# Design review: a minibinder for a fasciclin domain-containing protein

The target was a fasciclin domain-containing protein from Polaromonas sp.

Target sequence: MLNRRFLIIVTALTALAGCATPSNPVSVADAIAAKPQLSTLSSLLAKSGLADSLKESGPFTVFAPSNEAFAKVPAKIMEGLTSDPAKLKAVLSYHVIAGKLMAADIKNGNSKTVNGASIALAKAGDFVTVEEALVQTPDIRAGNGVVHIVDSVLLPPASR

Starting binder sequence: SLEEYLRDYKEWREKAKRLFEKLKKKFPDLRVELKEFLSPESIEFEIIGYDKNGNIKLFVYFFNGKIVDLQIYQ

Modelled complex:
């Protein structure tokens, strides 16, 4: 008798859980897509095919350049990225770390990106950098990771 | 090659300058300086911020295009 009443309560809570999806994105790709200031990044993730990878189980940390950050990229560089999906994927993968790094977890040092190249992370109090980029909005949570909005596009070291 | 060195210098200087300008805006009360150190083996930059008493409150070190140290002091 108690177990049947408990099961009904659990079923009602399960129904309510179905309504929570819009306020807590399932993936970092969904979190990025939900932010108007990240619309350029969201479009480029889709073009590169990396958006589907970022919907996997993760965990992922994404350093997400804002639309304003993309506006600072020279047009010639942007044209080269948008015309070459493999190059675009390599550049976007440089913004992704396998693992969940909240701003509080960031330490001074290098971290390996999904691109394979390392990025320099640094923190002093609330001040966080990723290479020359500043973190503007940290700790955007998703079900499979975290997104940090940054003020500059990260470009991997030039191939020689 | 000299061509690769000059290309790297131009690229890495611009990276250091971008961070330098951001740090000047973020810490308007500091005297922030950007210095470069060039050798055949390396291209290095330092960003140093001084308070009004001459104490270092901000230090960034670039070695061959990578930030290898960043310190902000209370």
């Amino acid at each position: 008798m108690l177990n049947r009443r408990f099961l009904i309560i659990v079923t009602a809570l399960t129904a309510l859980a179905g309504c929570a999806t819009p306020s807590n994105p399932v993936s970092v790709a969904d979190a990025i897509a939900a932010k108007p200031q990240l619309s350029t990044l969201s479009s480029l993730l889709a073009k590169s095919g990396l958006a589907d990878s970022l919907k996997e189980s993760g965990p992922f940390t994404v350093f997400a350049p804002s639309n304003e950050a993309f506006a600072k990229v020279p047009a010639k560089i942007m044209e080269g990225l948008t015309s070459d999906p493999a190059k675009l994927k390599a550049v976007l993968s440089y913004h992704v770390i396998a693992g969940k790094l909240m701003a509080a977890d960031i330490k001074n040092g290098n971290s390996k990106t999904v691109n394979g190249a390392s990025i320099a992370l640094a923190k002093a109090g609330d001040f966080v950098t990723v290479e020359e980029a500043l973190v503007q909005t940290p700790d955007i949570r998703a079900g499979n990771g975290v997104v940090h909005i940054v003020d500059s596009v990260l470009l991997p070291p030039a191939s020689r | 090659s000299l061509e690769e060195y000059l290309r790297d210098y131009k690229e890495w200087r611009e990276k250091a300058k971008r961070l330098f300008e951001k740090l000047k805006k973020k810490f308007p009360d500091l005297r922030v300086e950007l210095k470069e150190f060039l050798s055949p083996e390396s291209i290095e930059f330092e960003i140093i911020g001084y308070d009004k008493n001459g104490n270092i409150k901000l230090f960034v070190y670039f070695f061959n295009g990578k930030i290898v140290d960043l310190q902000i002091y209370q």

All structures were predicted, and each effect came from comparing computed interfaces, not from measurement.

## R7E + I67P

The first candidate changed the binder's Arg7, in helix 1, and Ile67, in strand 4. Neither had assignable contacts, because the starting design could not be placed reliably on the target. Versus that start, R7E + I67P was predicted to bind far better, and it became the working design.

Pro67 rested against the target's Ala120 and Glu131, while Glu7 found no consistent partner. The compact, rigid proline may have suited this surface, but the charge reversal could also have contributed.

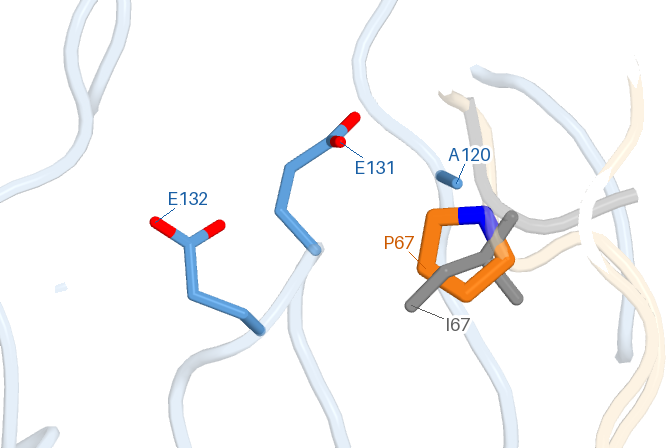
I67P, with the old side chain in gray, the new one in orange, and target residues Ala120, Glu131 and Glu132 in blue. Only one of the repeated predictions is pictured each time, with dashes for its possible hydrogen bonds; some don't hold up in repeat predictions, and the text doesn't count them.

## W12Y + F63R

The binder's Trp12 (helix 1) and Phe63 (strand 4) made no lasting contact with the target. With W12Y + F63R, predicted binding fell far below that of the working design, which was kept.

Neither replacement engaged the target. Binder Leu19 gained contact with target Leu134, but binder Lys15, Lys66 and Leu70 lost interactions with target Glu131, Tyr94 and Asn108, respectively. The original aromatics may have supported the binder's fold.

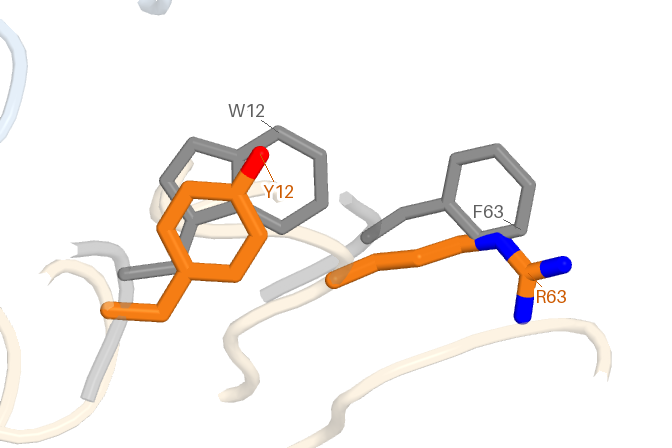
W12Y + F63R, with no target residue near enough to draw.

## Q71L

Gln71, in the binder's strand 4, only grazed the target's Asn108 and Ala124. Put simply, Q71L made the modelled binder stick far less tightly, and it was dropped.

Leu71 had no stable contact, and the neighboring Asp69 lost its hydrogen bond to target Asn108. Binder Lys22 no longer sat near the like charge of target Lys72, but that did not compensate. Glutamine may have helped position this polar stretch of strand.

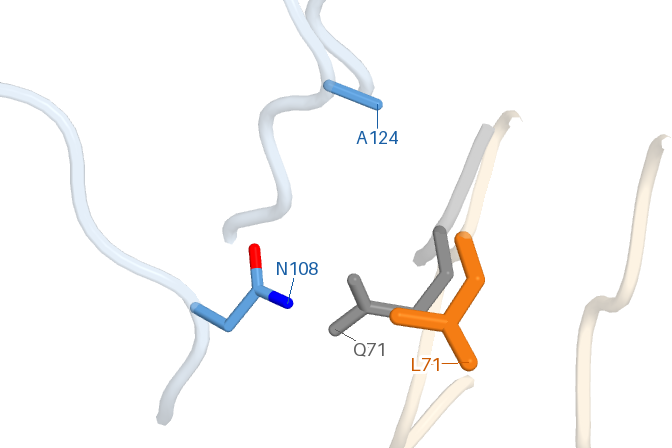
Q71L beside target Asn108 and Ala124.

## K15R + K22N

In binder helix 1, Lys15 lay against target Glu131 and Glu132, forming a salt bridge with Glu131. Binder Lys22, though near the target's Lys72, formed a salt bridge with its Asp151, touched Leu134, and hydrogen-bonded to Ser152 and the Glu132 backbone. Against the working design, K15R + K22N was predicted to bind far worse and was discarded.

No reliable binding arrangement emerged. Arginine preserves the charge, so the shorter, neutral Asn22 was the likelier cause, although it was not tested alone.

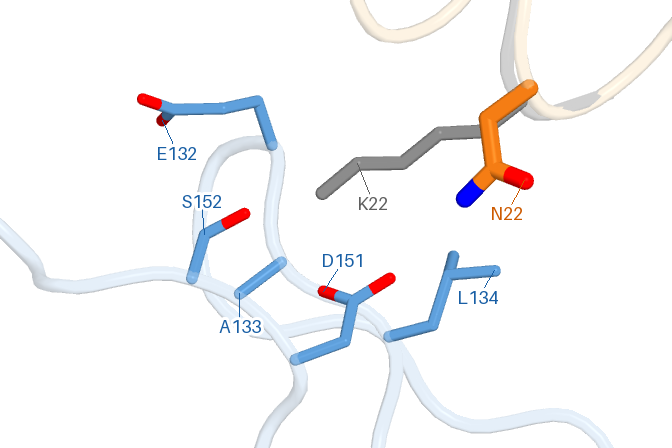
K22N laid onto the earlier design's pose, with target Glu132, Ala133, Leu134, Asp151 and Ser152.

## L23F + P67V

Binder Leu23, in helix 1, leaned on target Phe127, and binder Pro67 on target Ala120 and Glu131. L23F + P67V took computed binding down relative to the working design and was not kept.

Phe23 merely brushed target Thr129 and Leu134, and Val67 sat loosely by target Ala120, Ala122, Thr129 and Glu131. Binder Leu70 picked up target Thr129 but lost its hold on Asn108, Lys123 and Phe127. Both replacements were nonpolar, suggesting a problem of shape.

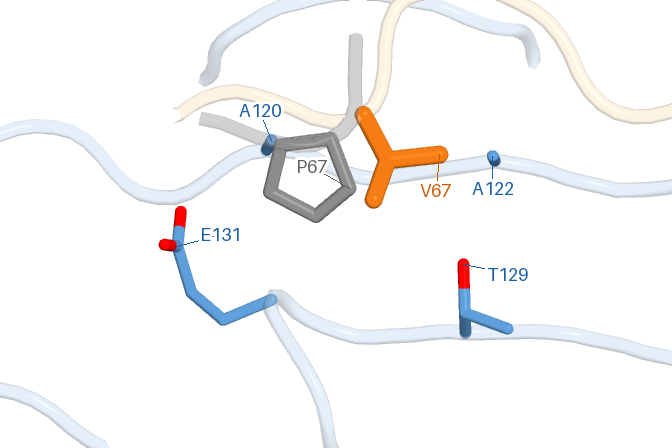
P67V with target Ala120, Ala122, Thr129 and Glu131.

## L23V + L70D

This candidate altered two binder leucines that met target Phe127. Leu70, in strand 4, also nestled against target Ala122, Lys123 and Ala124 and made a backbone hydrogen bond to Asn108. In short, L23V + L70D was predicted to make the binder hold far less tightly, so both leucines stayed.

The candidate could not be placed with confidence. A carboxylate on a largely nonpolar patch was probably costly, and the shorter Val23 may have added to the loss.

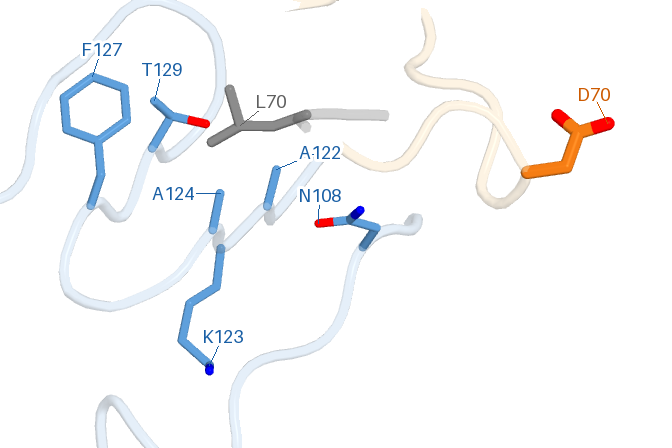
L70D laid onto the earlier design's pose, with target Asn108, Ala122, Lys123, Ala124, Phe127 and Thr129.

## D8G + L23F

Along binder helix 1, Asp8 formed a salt bridge with target Arg160, and Leu23 contacted target Phe127. Compared with the working design, D8G + L23F bound worse in the prediction and was set aside.

Gly8 lost the bridge and Phe23 only skimmed target Thr129, although binder Lys26 gained contact with target Leu134. Both Phe23 candidates had lost ground, hinting that the ring fitted poorly, but the missing charge and glycine's tendency to loosen helices could also explain this result.

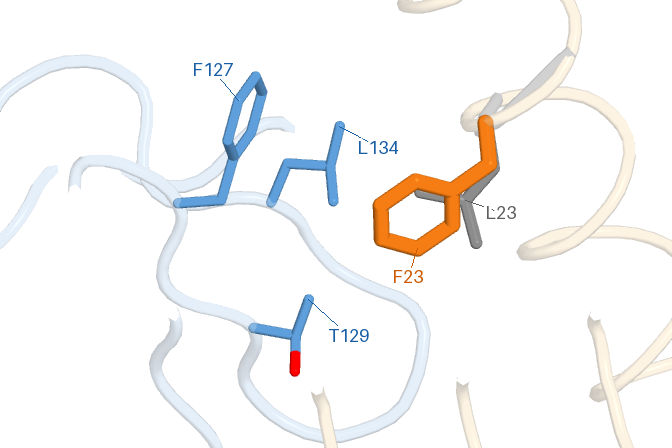
L23F with target Phe127, Thr129 and Leu134.

## D8Y + K66F

Here the binder's Asp8, partner of target Arg160, changed along with Lys66 in strand 4. That lysine hydrogen-bonded to the target's Tyr94 and Ser118 backbone, lay on Ala120 and formed a salt bridge with Glu131. With D8Y + K66F on the binder, predicted binding was sharply down, and the working design stood.

No dependable complex was found. Neither aromatic could replace a salt bridge, a plausible cause, though their separate effects were unresolved.

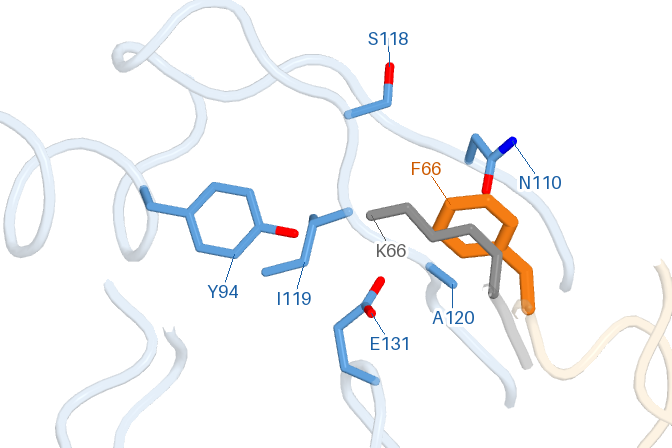
K66F with target Tyr94, Asn110, Ser118, Ile119, Ala120 and Glu131.

## E4N

Glu4, near the start of binder helix 1, had no regular partner on the target. Put simply, E4N made the binder stick more tightly in the prediction, and it joined the working design.

Asn4 settled against target Arg160. As the only mutation, it accounted for the gain, perhaps because a short, neutral amide fitted beside the arginine while easing repulsion within an acidic stretch of the helix.

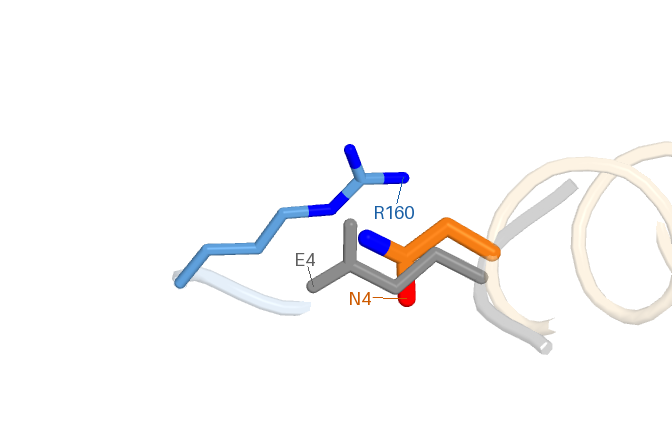
E4N beside target Arg160.

## K66A + P67H

The binder's Lys66 and Pro67 both lay against target Ala120 and Glu131, with the lysine adding polar links to target Tyr94, Ser118 and Glu131. Versus the working design, K66A + P67H was computed to bind far worse and was rejected.

Ala66 only grazed target Asn110, His67 had no persistent contact, and binder Lys15 stopped packing against target Glu131. Losing the lysine's reach and charge together with the proline's shape probably undid the fit around that glutamate.

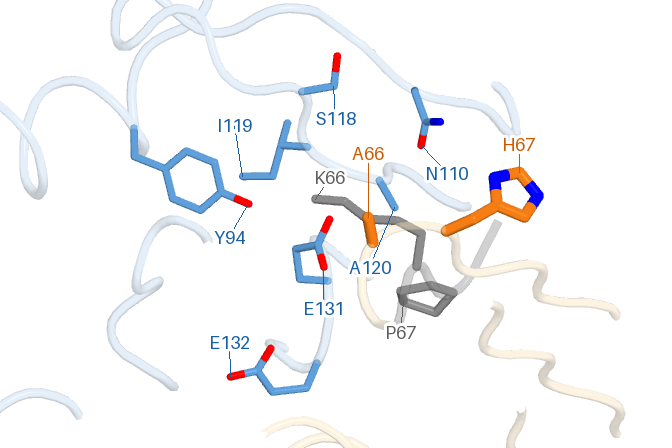
K66A + P67H with target Tyr94, Asn110, Ser118, Ile119, Ala120, Glu131 and Glu132.

## F27H + V68M

Phe27, in a binder loop, lightly touched target Phe127, while Val68, in binder strand 4, brushed target Asn108, Gly109, Asn110 and Ala120. F27H + V68M sent expected binding far below that of the working design and went no further.

The binder no longer had a trustworthy placement. Such faint original contacts did not explain so large a loss.

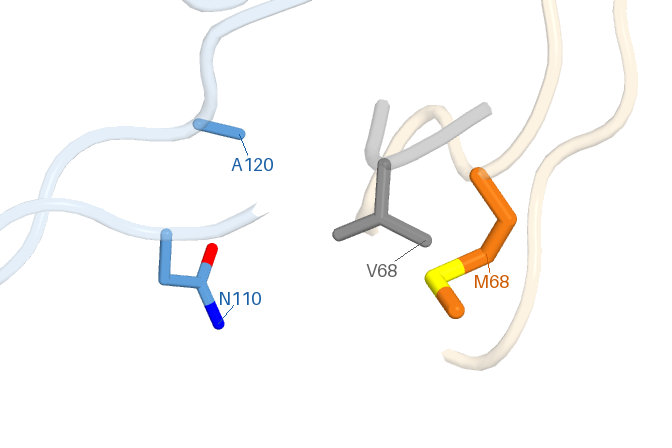
V68M with target Asn110 and Ala120.

## L70Q

This candidate changed only binder Leu70, which covered target Ala122, Lys123, Ala124 and Phe127 and made a backbone hydrogen bond to Asn108. In plain terms, L70Q made the predicted grip far weaker, and leucine was retained.

No convincing binding position remained. Glutamine is uncharged and near leucine in size, so this patch appeared to need nonpolar packing, consistent with the earlier aspartate result.

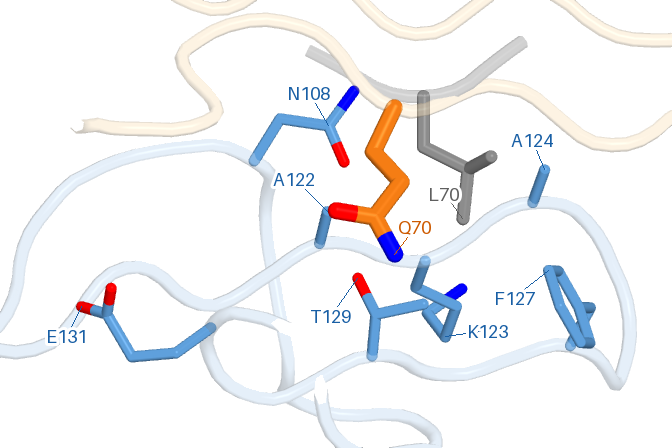
L70Q laid onto the earlier design's pose, with target residues including Asn108, Ala122, Lys123, Ala124 and Phe127.

## V68S

Binder Val68 made only glancing contact with target Asn108, Gly109, Asn110 and Ala120. Relative to the working design, V68S was predicted to bind far worse and was not adopted.

Ser68 had no stable partner, and nearby binder residues slipped: Lys66 left target Ala120, and Asp69 lost its hydrogen bond to target Asn108. Valine's beta-branched side chain favors an extended backbone and may have held the strand in shape better than serine or methionine.

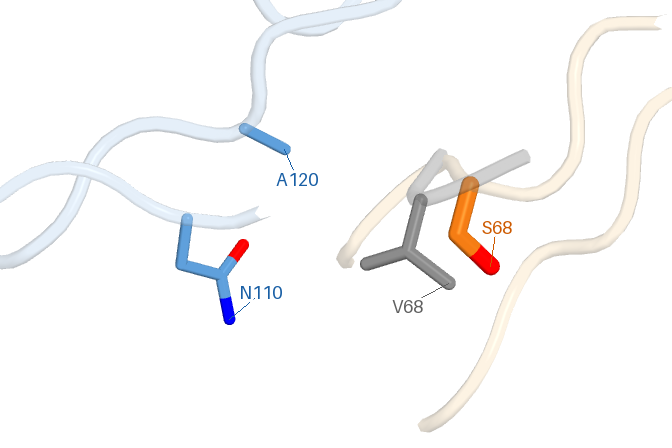
V68S with target Asn110 and Ala120.

## L6M + K26R

In binder helix 1, Leu6 had no sustained target contact, while Lys26 lay against target Phe127. With L6M + K26R on the binder, predicted binding went up, and this became the working design.

Met6 likewise stayed off the target, and Arg26 kept the contact with target Phe127. Arginine's flat guanidinium group may suit an aromatic ring better, but the unchanged partners did not explain the gain, and neither mutation was tried alone.

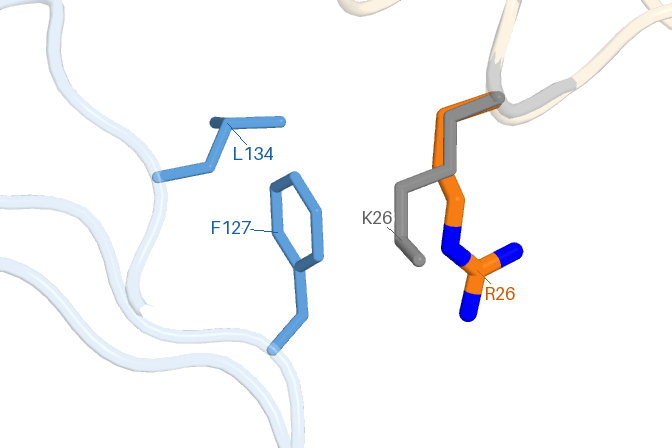
K26R with target Phe127 and Leu134.

## V68L + L70V

Binder Val68 now shared a backbone-to-backbone hydrogen bond with target Gly109, and binder Leu70 still held target Asn108, Ala122, Lys123, Ala124 and Phe127. Simply put, V68L + L70V made the modelled binder stick less tightly, so it was dropped.

Leu68 touched target Gly109 without the hydrogen bond, and Val70 reached only target Ala122 and Phe127. Poorer backbone pairing and a smaller nonpolar footprint could each have contributed.

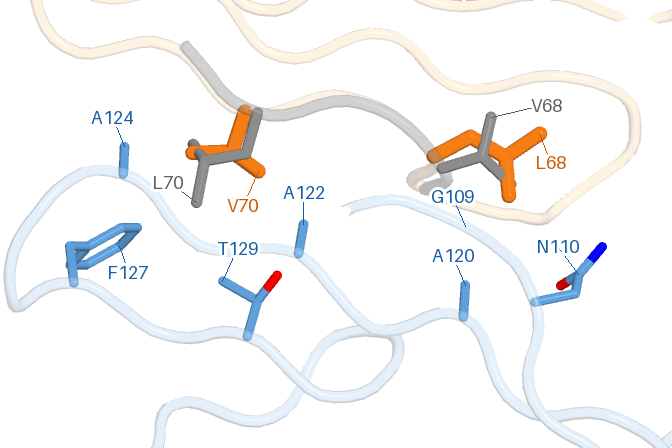
V68L + L70V with target Gly109, Asn110, Ala120, Ala122, Ala124, Phe127 and Thr129.

## L19F + L70F

Binder Leu19, in helix 1, rested on target Glu132, while binder Leu70 occupied the patch by target Ala122 and Phe127. Versus the working design, L19F + L70F was expected to bind far worse, and both leucines were kept.

Phe19 contacted target Thr129, Glu132 and Leu134. Phe70 added target Thr129 but lost Asn108 and Lys123, and binder Phe27 gained packing with target Phe127. However, binder Lys66 left target Ala120, and binder Val68 and Asp69 lost their hydrogen bonds to target Gly109 and Asn108. The added bulk probably displaced strand 4.

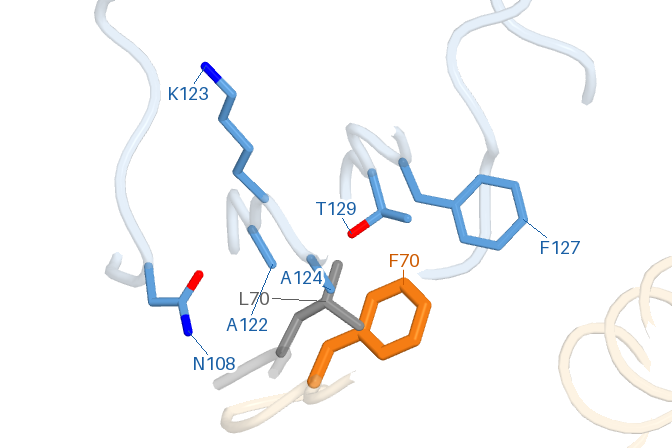
L70F with target Asn108, Ala122, Lys123, Ala124, Phe127 and Thr129.

## E11R + D69E

Binder Glu11, in helix 1, formed a salt bridge with target Arg160, and binder Asp69, in strand 4, hydrogen-bonded to target Asn108. E11R + D69E brought computed binding far down from the working design and was not carried forward.

Arg11 put a positive charge near target Arg160, Glu69 had no lasting contact, and binder Val68 lost its backbone bond to target Gly109. Repulsion, an overlong side chain on the strand, or both may have been responsible.

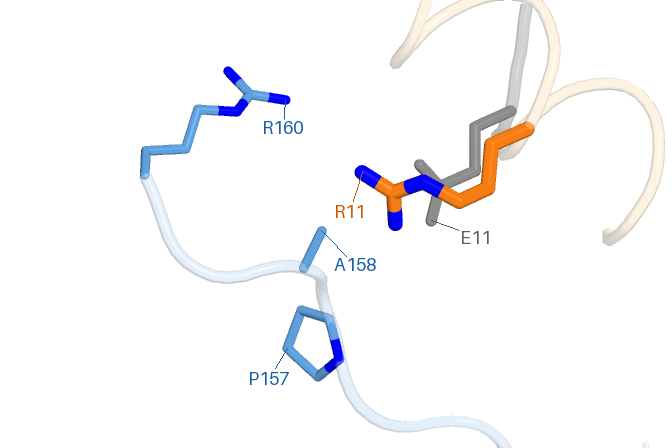
E11R with target Pro157, Ala158 and Arg160.

## E4N + L6M + R7E + K26R + I67P

The best design overall came from the L6M + K26R candidate and retained R7E + I67P and E4N. Its interface was modelled with confidence, and it was predicted to bind far better than the start.

Final binder sequence: SLENYMEDYKEWREKAKRLFEKLKKRFPDLRVELKEFLSPESIEFEIIGYDKNGNIKLFVYFFNGKPVDLQIYQ

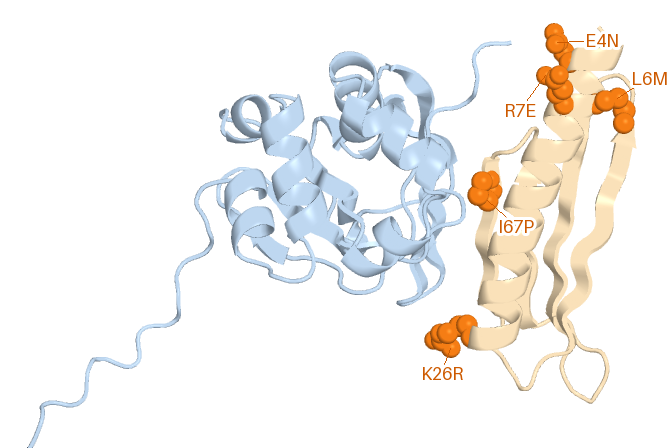
The whole final complex, with the target in pale blue, the binder in pale orange, and side chains that differ from the start as orange spheres.

## What this target wants from a binder

The predictions favored a closely fitted strand 4. On the binder, that meant a long, positive Lys66 for target Tyr94, Ser118 and Glu131; a compact Pro67 against target Ala120; a beta-branched Val68 pairing its backbone with target Gly109; and a short Asp69 for target Asn108. The binder's aliphatic Leu70 and Ile72 covered target Ala124 and Phe127. Single mutations gave the clearest support for keeping Val68, Leu70 and Gln71.

Along helix 1, the predictions favored matched charges followed by packing. Binder Asn4, Glu7, Asp8 and Glu11 gathered around target Arg160, with neutral asparagine preferred to glutamate at position 4. Binder Lys15, Arg18 and Lys22 formed salt bridges with target Glu131, Glu132 and Asp151, respectively, while binder Leu23 and Arg26 lay against target Phe127.

The clearest things to avoid in the binder were polar replacements at positions 68 and 70 and leucine at 71. On the less certain evidence of paired mutations, the predictions also disfavored removing salt bridges, enlarging interface leucines to phenylalanine, and replacing aromatics that had little or no target contact.